The starting design is a 93-residue minibinder that rests two helices and their connecting loop against a HicB-like antitoxin domain-containing protein from Bacillota. All structures and outcomes described here are computed predictions, not measurements.

Target sequence: MTERKSLQYYLNLIYPFKVYPDPEGGYVANIEELPGCVTQAETPEELFIAINNARRGWIEVAYEDGQTIPEPKKD

Starting binder sequence: NPKLTEEEQRAAELAQLVEILDYMVEDFKNRPESKKLDKIFANAIKILVELAKKSDKMLDNFLEILEEKAKKGLMPEVAQEVVRELVEERRAQ

A model of the two together, with the target as the first chain:
Amino acid sequence: MTERKSLQYYLNLIYPFKVYPDPEGGYVANIEELPGCVTQAETPEELFIAINNARRGWIEVAYEDGQTIPEPKKD
Amino acid sequence: NPKLTEEEQRAAELAQLVEILDYMVEDFKNRPESKKLDKIFANAIKILVELAKKSDKMLDNFLEILEEKAKKGLMPEVAQEVVRELVEERRAQ
Repeated sequence: MTERKSLQYYLNLIYPFKVYPDPEGGYVANIEELPGCVTQAETPEELFIAINNARRGWIEVAYEDGQTIPEPKKD
Repeated sequence: NPKLTEEEQRAAELAQLVEILDYMVEDFKNRPESKKLDKIFANAIKILVELAKKSDKMLDNFLEILEEKAKKGLMPEVAQEVVRELVEERRAQ
């Protein structure tokens, strides 16, 4: 029996992210609660896909390593 | 914000990059060792530096902050190597 919540529990959490548009093109997004979860894309649609992939990857790595995974704060 | 001067806008953007970086540093200091998270840290540095390339001044300022933190051991070794490479690339320009 596991000592903590499942990987799927964390993958299902909703984390807000910040977007930093470049006036000359391109976007960066980060999830503050997941330090280092940062990504870049050329279009908003690509950015949404990229930040979700980065989120899943961050969580999967942290979970595999037994790290504490921060949960999103209530608004 | 179209009401800010360009100088004020770049300063605000630099402050946002530094805020992201400080959060990463604080997490690194407090978490158990993780080579995989260290690689994520290093990749994030590369992305933040790309954002800083909006201006020469913003890039130079951000690289100086990165170099100072790297020399103080405030980031994983793999990220320190990335910072060194980026600083060397900038100085070669």

On binder helix 1, Gln16, Ile20 and Tyr23 lie across target Tyr20, Asn30 and Glu32, while Met24 and Asp27 meet the target loop at Pro35. The binder's connecting loop hydrogen-bonds to target Asp65 and Gln67. Helix 2 begins with Leu37 and Ile40 against Trp58 and Val61 of a target helix, then carries Ala44, Ile47 and Leu51 over the target strands bearing Val38 and Val28. Each mutant is made from, and compared with, the baseline, meaning the best design so far.

## Mutant 1: p.Glu19Lys

With p.Glu19Lys, predicted affinity decreases sharply. Binder Glu19, on helix 1, sits near the like charge of target Glu32, so lysine might seem a better partner. Yet the mutant cannot be placed reliably on the target, and the contacts do not explain why. The starting design remains the baseline.

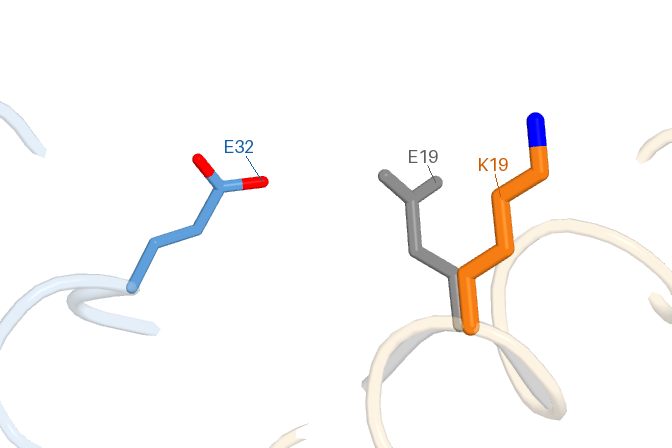
The p.Glu19Lys change overlaid on the baseline pose, with the old side chain in gray, the new one in orange and target Glu32 in blue. In every panel, a dashed line is a polar contact in that particular model; the text counts only contacts that most of the models share.

## Mutant 2: p.Ile40Leu

The p.Ile40Leu mutant is expected to be a much weaker binder. Ile40 of binder helix 2 nestles against target Gly36, Trp58 and Val61, whereas leucine yields no dependable binding mode. The two residues are equal in size but branch differently, which suggests that this patch selects for shape as well as hydrophobicity.

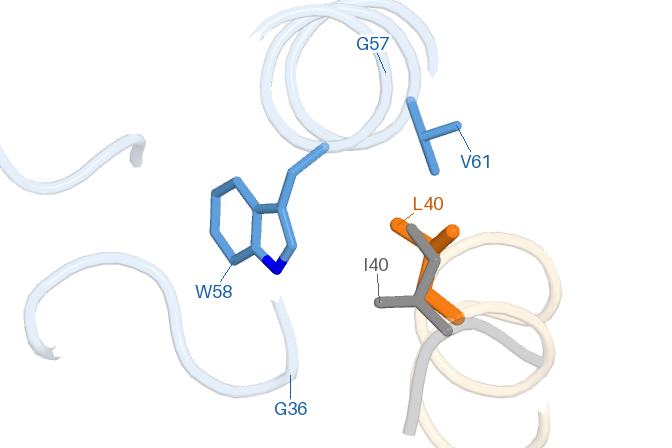
The p.Ile40Leu change among target Gly36, Gly57, Trp58 and Val61.

## Mutant 3: p.Ile47Glu

A binder carrying p.Ile47Glu is predicted to bind worse. On helix 2, Ile47 covers the target strand residues Val28, Val38 and Thr39; with glutamate, the binder's placement becomes uncertain. Burying a carboxylate against this largely nonpolar surface probably costs hydration without supplying a charged partner.

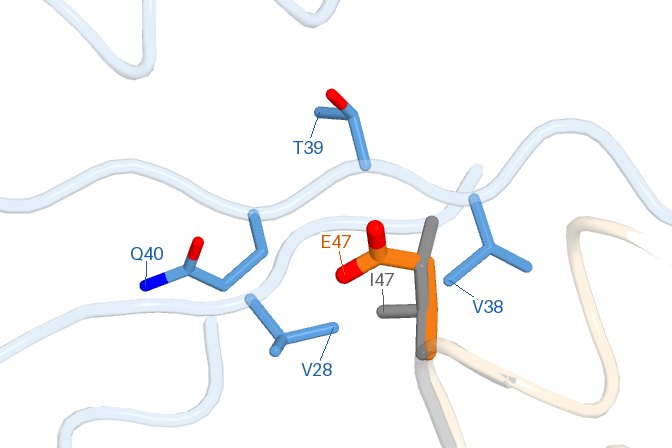
The p.Ile47Glu change overlaid on the baseline pose, with target Val28, Val38, Thr39 and Gln40.

## Mutant 4: p.Pro32Lys

Predicted affinity increases greatly with p.Pro32Lys. In the binder loop, Pro32 leans on target Gln67 and hydrogen-bonds to it through the backbone. Lysine keeps that bond and adds one to the backbone of target Gly66, and its charge may also suit the acidic end of the neighbouring target helix. Elsewhere, binder Glu50 now lies near the like-charged target Asp22. This mutant becomes the baseline.

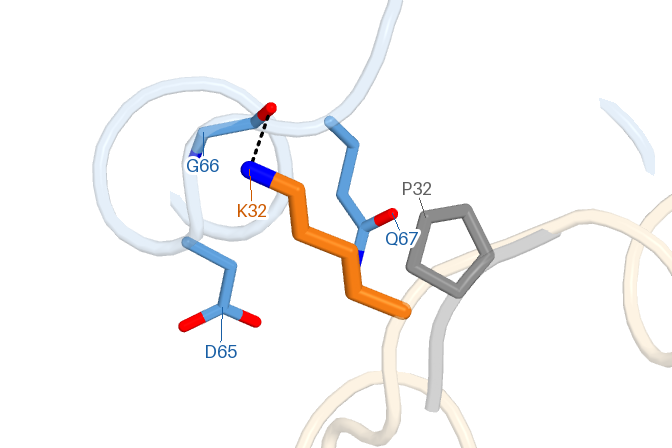
The p.Pro32Lys change beside target Asp65, Gly66 and Gln67.

## Mutant 5: p.Arg31Asn

After p.Arg31Asn, the design is predicted to bind far worse. Arg31 of the binder loop only grazes target Gln67, yet asparagine leaves the complex without a well-defined arrangement. So light a contact does not account for the loss, though arginine's length or charge may matter.

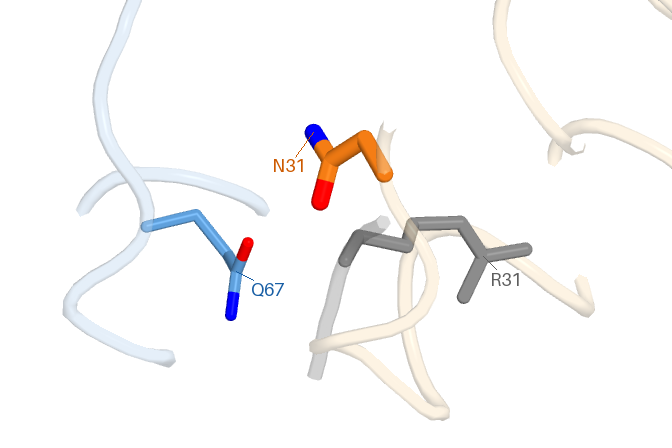
The p.Arg31Asn change near target Gln67.

## Mutant 6: p.Ala44Ile

The change p.Ala44Ile brings a large decrease in predicted affinity. Binder Ala44 fits its methyl group against target Gly36 and Val38, and no reliable complex emerges with isoleucine. Glycine allows a close approach, so a larger side chain probably holds helix 2 away from the surface.

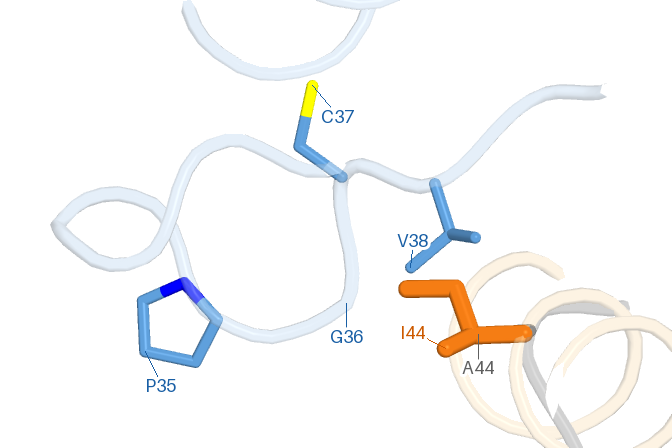
The p.Ala44Ile change overlaid on the baseline pose, with target Pro35, Gly36, Cys37 and Val38.

## Mutant 7: p.Lys32Asp

A much weaker binder is expected from p.Lys32Asp. The binder loop keeps its backbone hydrogen bond to target Gln67 but loses the bond to Gly66. Aspartate's charged side chain cannot donate a hydrogen bond and may be repelled by target Asp65. Binder Arg31 now meets target Trp58 and hydrogen-bonds to Gln67 and the Thr68 backbone, apparently without making up the loss. Lys32 is retained.

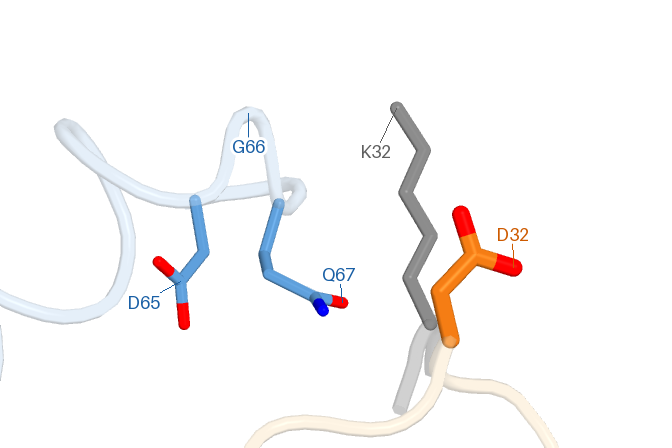
The p.Lys32Asp change beside target Asp65, Gly66 and Gln67.

## Mutant 8: p.Glu50Lys

The p.Glu50Lys mutant is predicted to bind better. Glu50 on binder helix 2 faces the negative charge of target Asp22, whereas lysine forms salt bridges with target Asp22 and Glu24 and lies against Gln40. Binder Lys53 also pairs with target Glu24. Turning repulsion into attraction is the likely benefit, and the change joins p.Pro32Lys in the baseline.

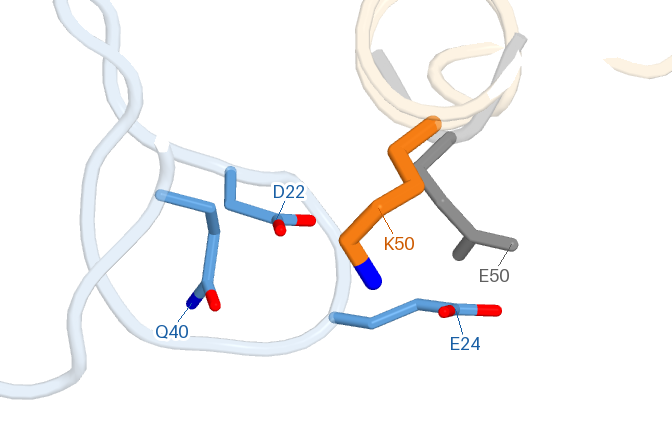
The p.Glu50Lys change with target Asp22, Glu24 and Gln40.

## Mutant 9: p.Tyr23Trp

Predicted affinity decreases steeply with p.Tyr23Trp. In this baseline, Tyr23 of binder helix 1 brushes target Glu32 and Pro35, and tryptophan keeps only a faint contact with Pro35. The larger ring may be hard to accommodate, but these marginal contacts leave the size of the effect unexplained.

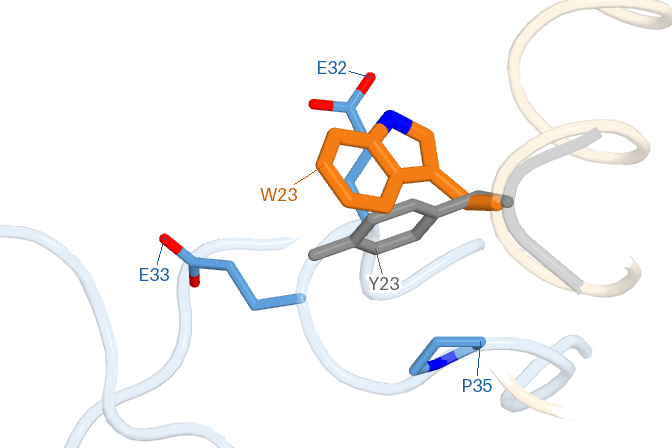
The p.Tyr23Trp change near target Glu32, Glu33 and Pro35.

## Mutant 10: p.Arg31Leu

With p.Arg31Leu, the design is expected to be a weaker binder. Where arginine skims target Gln67, leucine settles on target Pro35 and Trp58, and the binder shifts. Binder Met24 loses target Pro35, and binder Ile47 loses target Val28 and Thr39. Binder Arg10 gains a salt bridge to target Glu24, but binder Glu13 approaches the acidic Asp22 and Glu24. The new local packing seems to come at the expense of the wider fit.

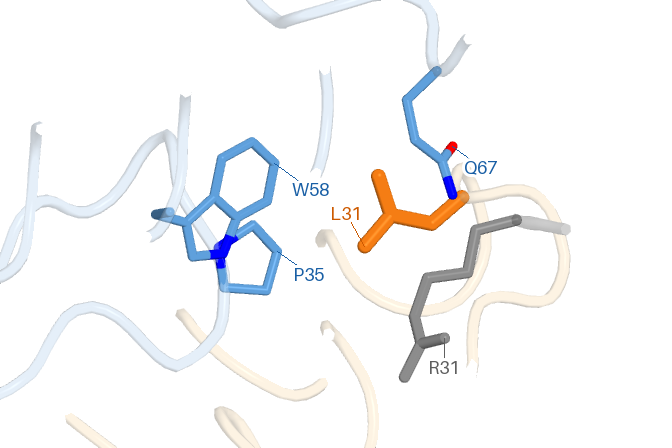
The p.Arg31Leu change with target Pro35, Trp58 and Gln67.

## Mutant 11: p.Ala44Ile

Repeated on the baseline that includes Lys50, p.Ala44Ile is again predicted to bind far worse. Alanine's close fit against target Gly36 and Val38 gives way to an uncertain placement. The salt bridges added farther along helix 2 appear unable to offset crowding here.

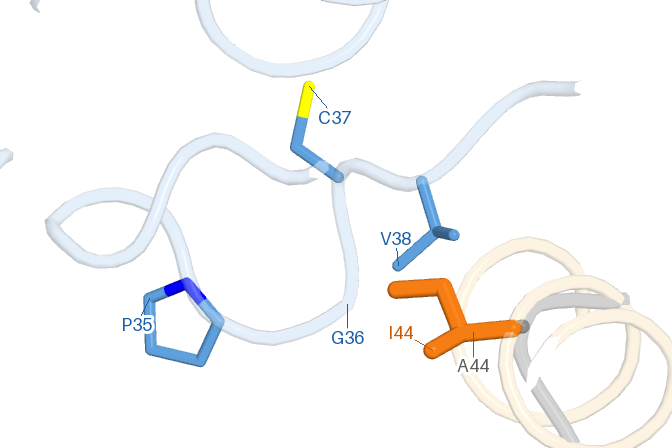
The p.Ala44Ile change laid onto the baseline pose beside target Pro35, Gly36, Cys37 and Val38.

## Mutant 12: p.Ala44Tyr

The p.Ala44Tyr mutant is expected to be a far weaker binder. With an aromatic ring replacing the methyl group that faces target Gly36 and Val38, no convincing binding mode is found. Tyrosine and isoleucine differ greatly in shape, pointing to bulk as their shared problem.

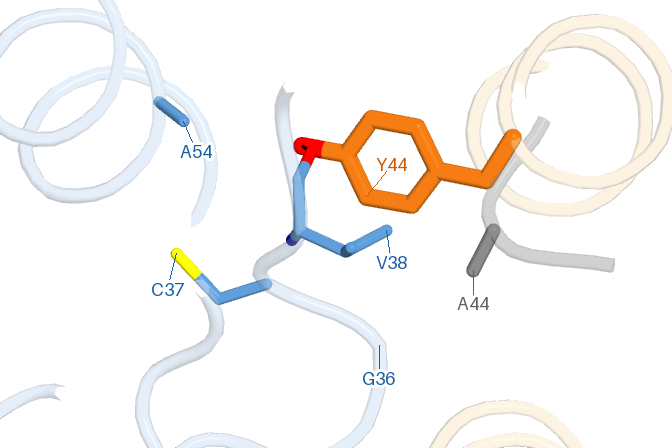
The p.Ala44Tyr change with target Gly36, Cys37, Val38 and Ala54.

## Mutant 13: p.Leu51Ala

Predicted affinity decreases with p.Leu51Ala. Leu51 on binder helix 2 spans target Tyr20 and Val28, while alanine scarcely reaches Val28. Binder Gln16 and Ile20 gain packing against Tyr20, but binder Glu19 nears target Glu32, and binder Lys50 and Lys53 lose their salt bridges to target Glu24. Leucine's nonpolar bulk probably helps seat this end of the helix.

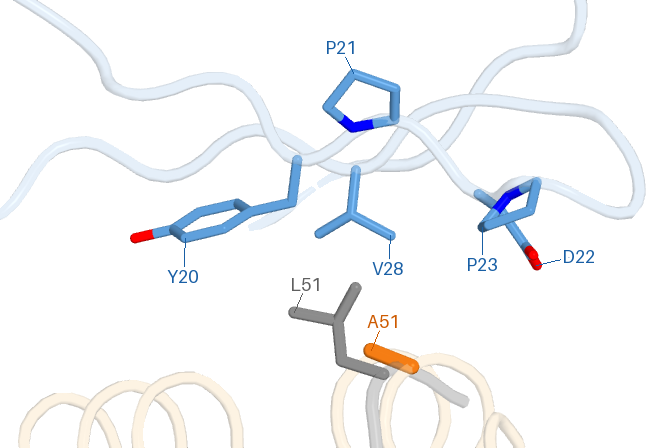
The p.Leu51Ala change beside target Tyr20, Pro21, Asp22, Pro23 and Val28.

## Mutant 14: p.Ala44Val

A design with p.Ala44Val is predicted to bind much worse. Like alanine, valine contacts target Gly36 and Val38. However, binder Met24 parts from target Pro35, binder Ile40 from target Trp58, and binder Lys50 from target Glu24. These scattered losses suggest that even a modest enlargement wedges the surfaces apart.

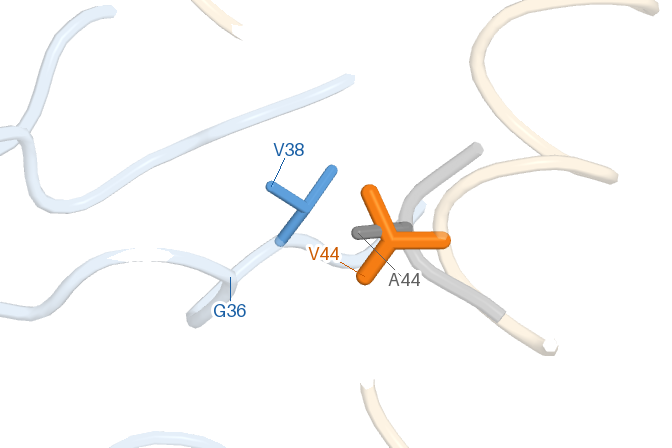
The p.Ala44Val change against target Gly36 and Val38.

## Mutant 15: p.Ser34Arg

The change p.Ser34Arg is expected to give a weaker binder. Ser34 in the binder loop hydrogen-bonds to target Asp65, whereas arginine finds no consistent partner. Binder Lys32 also loses its bonds to target Gly66 and Gln67, while binder Arg31 gains bonds to Gln67 and the target Thr68 backbone. The small serine may hold the loop in a more favorable position.

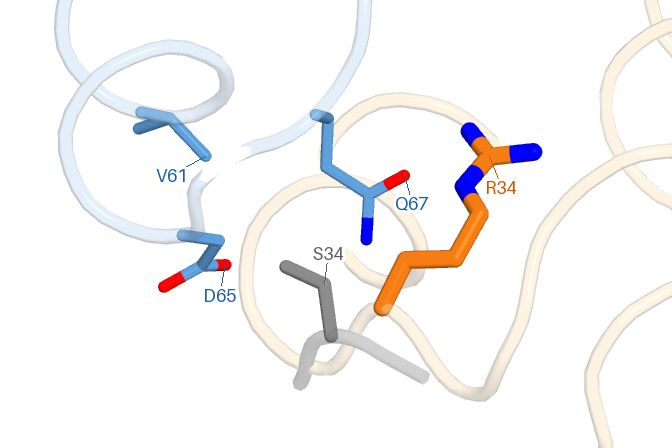
The p.Ser34Arg change near target Val61, Asp65 and Gln67.

## Mutant 16: p.Leu37Val

With p.Leu37Val, predicted affinity decreases greatly. Leu37, early in binder helix 2, presses against target Trp58, Val61 and Gln67. Valine misses Trp58 and makes only glancing contact with target Val61, Asp65 and Gln67. Although binder Ile40 picks up Val61, the shorter side chain probably leaves this site underfilled.

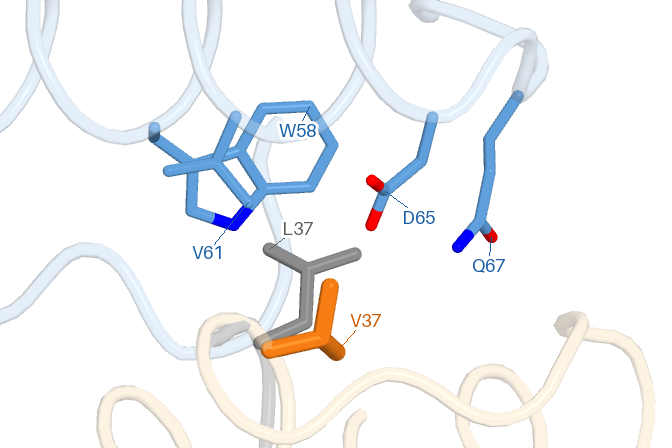
The p.Leu37Val change among target Trp58, Val61, Asp65 and Gln67.

## Mutant 17: p.Arg31Ser

The p.Arg31Ser mutant is predicted to bind far worse. Arginine has just a slight contact with target Gln67, but with serine the binder has no trustworthy placement. Both short polar replacements fare worse than leucine, so a longer side chain may support the binder loop, though the baseline contacts do not establish this.

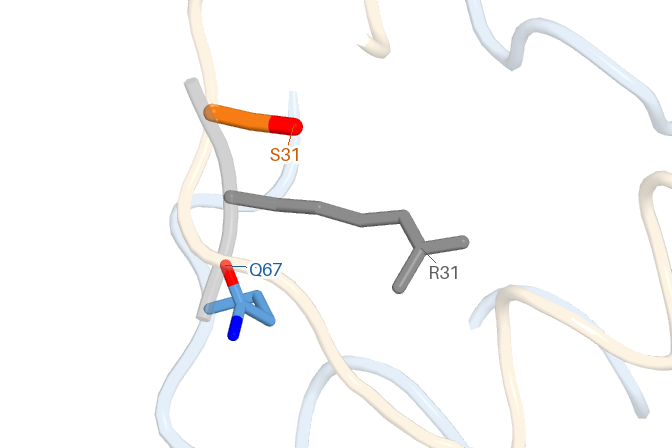
The p.Arg31Ser change near target Gln67.

## Mutant 18: p.Leu51Glu

A large decrease in predicted affinity follows p.Leu51Glu. Glutamate keeps leucine's contact with target Val28, but gives up Tyr20 and brings a negative charge close to Asp22. Binder Lys50 and Lys53 lose their salt bridges to the target's acidic patch. Repulsion on top of lost packing could explain why glutamate costs more than alanine.

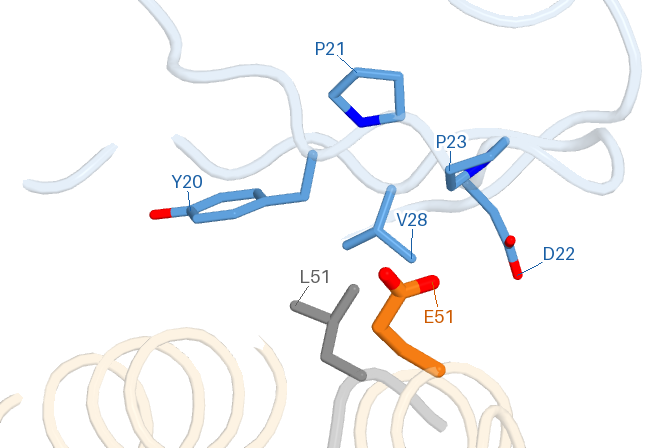
The p.Leu51Glu change beside target Tyr20, Pro21, Asp22, Pro23 and Val28.

## Mutant 19: p.Gln16Glu

The p.Gln16Glu mutant is expected to be a stronger binder. In the baseline, Gln16 of binder helix 1 makes little contact with target Tyr20. Glutamate rests against that tyrosine, hydrogen-bonds to it and forms a salt bridge with target Lys18. These gains appear to outweigh the nearby like charge of target Glu32, and the change is kept.

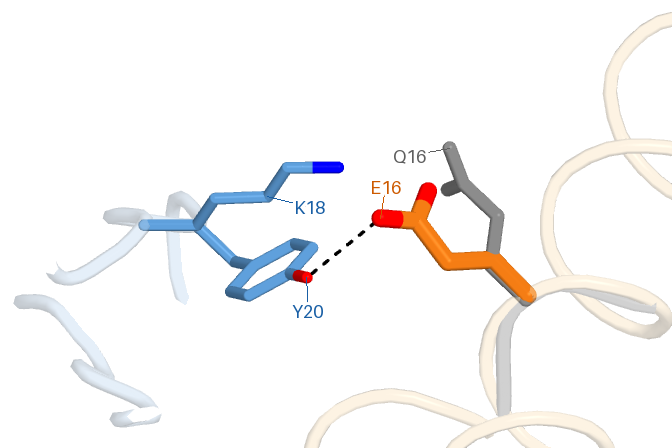
The p.Gln16Glu change with target Lys18 and Tyr20.

## The resulting design

The best design overall is p.Gln16Glu + p.Pro32Lys + p.Glu50Lys. Its interface is modelled with confidence, and it is predicted to bind far better than the starting design.

Final binder sequence: NPKLTEEEQRAAELAELVEILDYMVEDFKNRKESKKLDKIFANAIKILVKLAKKSDKMLDNFLEILEEKAKKGLMPEVAQEVVRELVEERRAQ

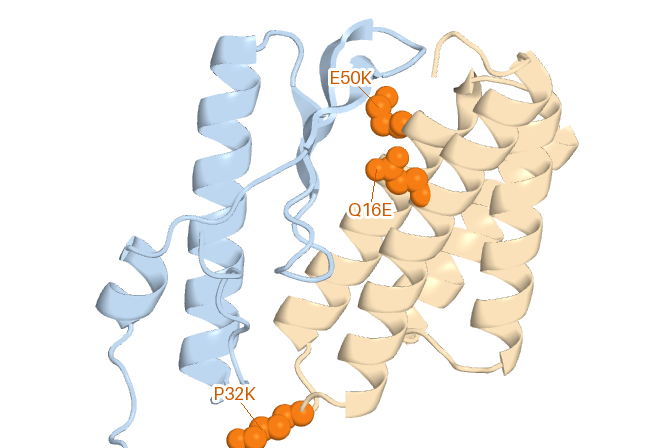
The whole final complex, with the target in pale blue, the binder in pale orange and the side chains that differ from the start as orange spheres.

The predictions favor a closely fitted nonpolar face on binder helix 2. Leu37 and Ile40 meet target Trp58, Ala44 lies over target Gly36 and Val38, and Ile47 and Leu51 cover the strands around target Val28. Position 44 is best kept small, since valine, isoleucine and tyrosine all sharply lower predicted affinity. Shortening Leu37 or Leu51, exchanging Ile40 for leucine, and putting glutamate at 47 or 51 are also disfavored.

Around this core, the predictions favor polar side chains matched to their local partners. These are glutamate at binder position 16 for target Lys18 and Tyr20, lysine at 32 for the target Gly66 backbone, serine at 34 for target Asp65, and lysine at 50, alongside binder Lys53, for target Asp22 and Glu24. Acidic residues at 32 and 50 and arginine at 34 are best avoided. The predictions also favor keeping binder Glu19, Tyr23 and Arg31: their contacts can look marginal or even unfavorable, yet every replacement tried is predicted to bind worse.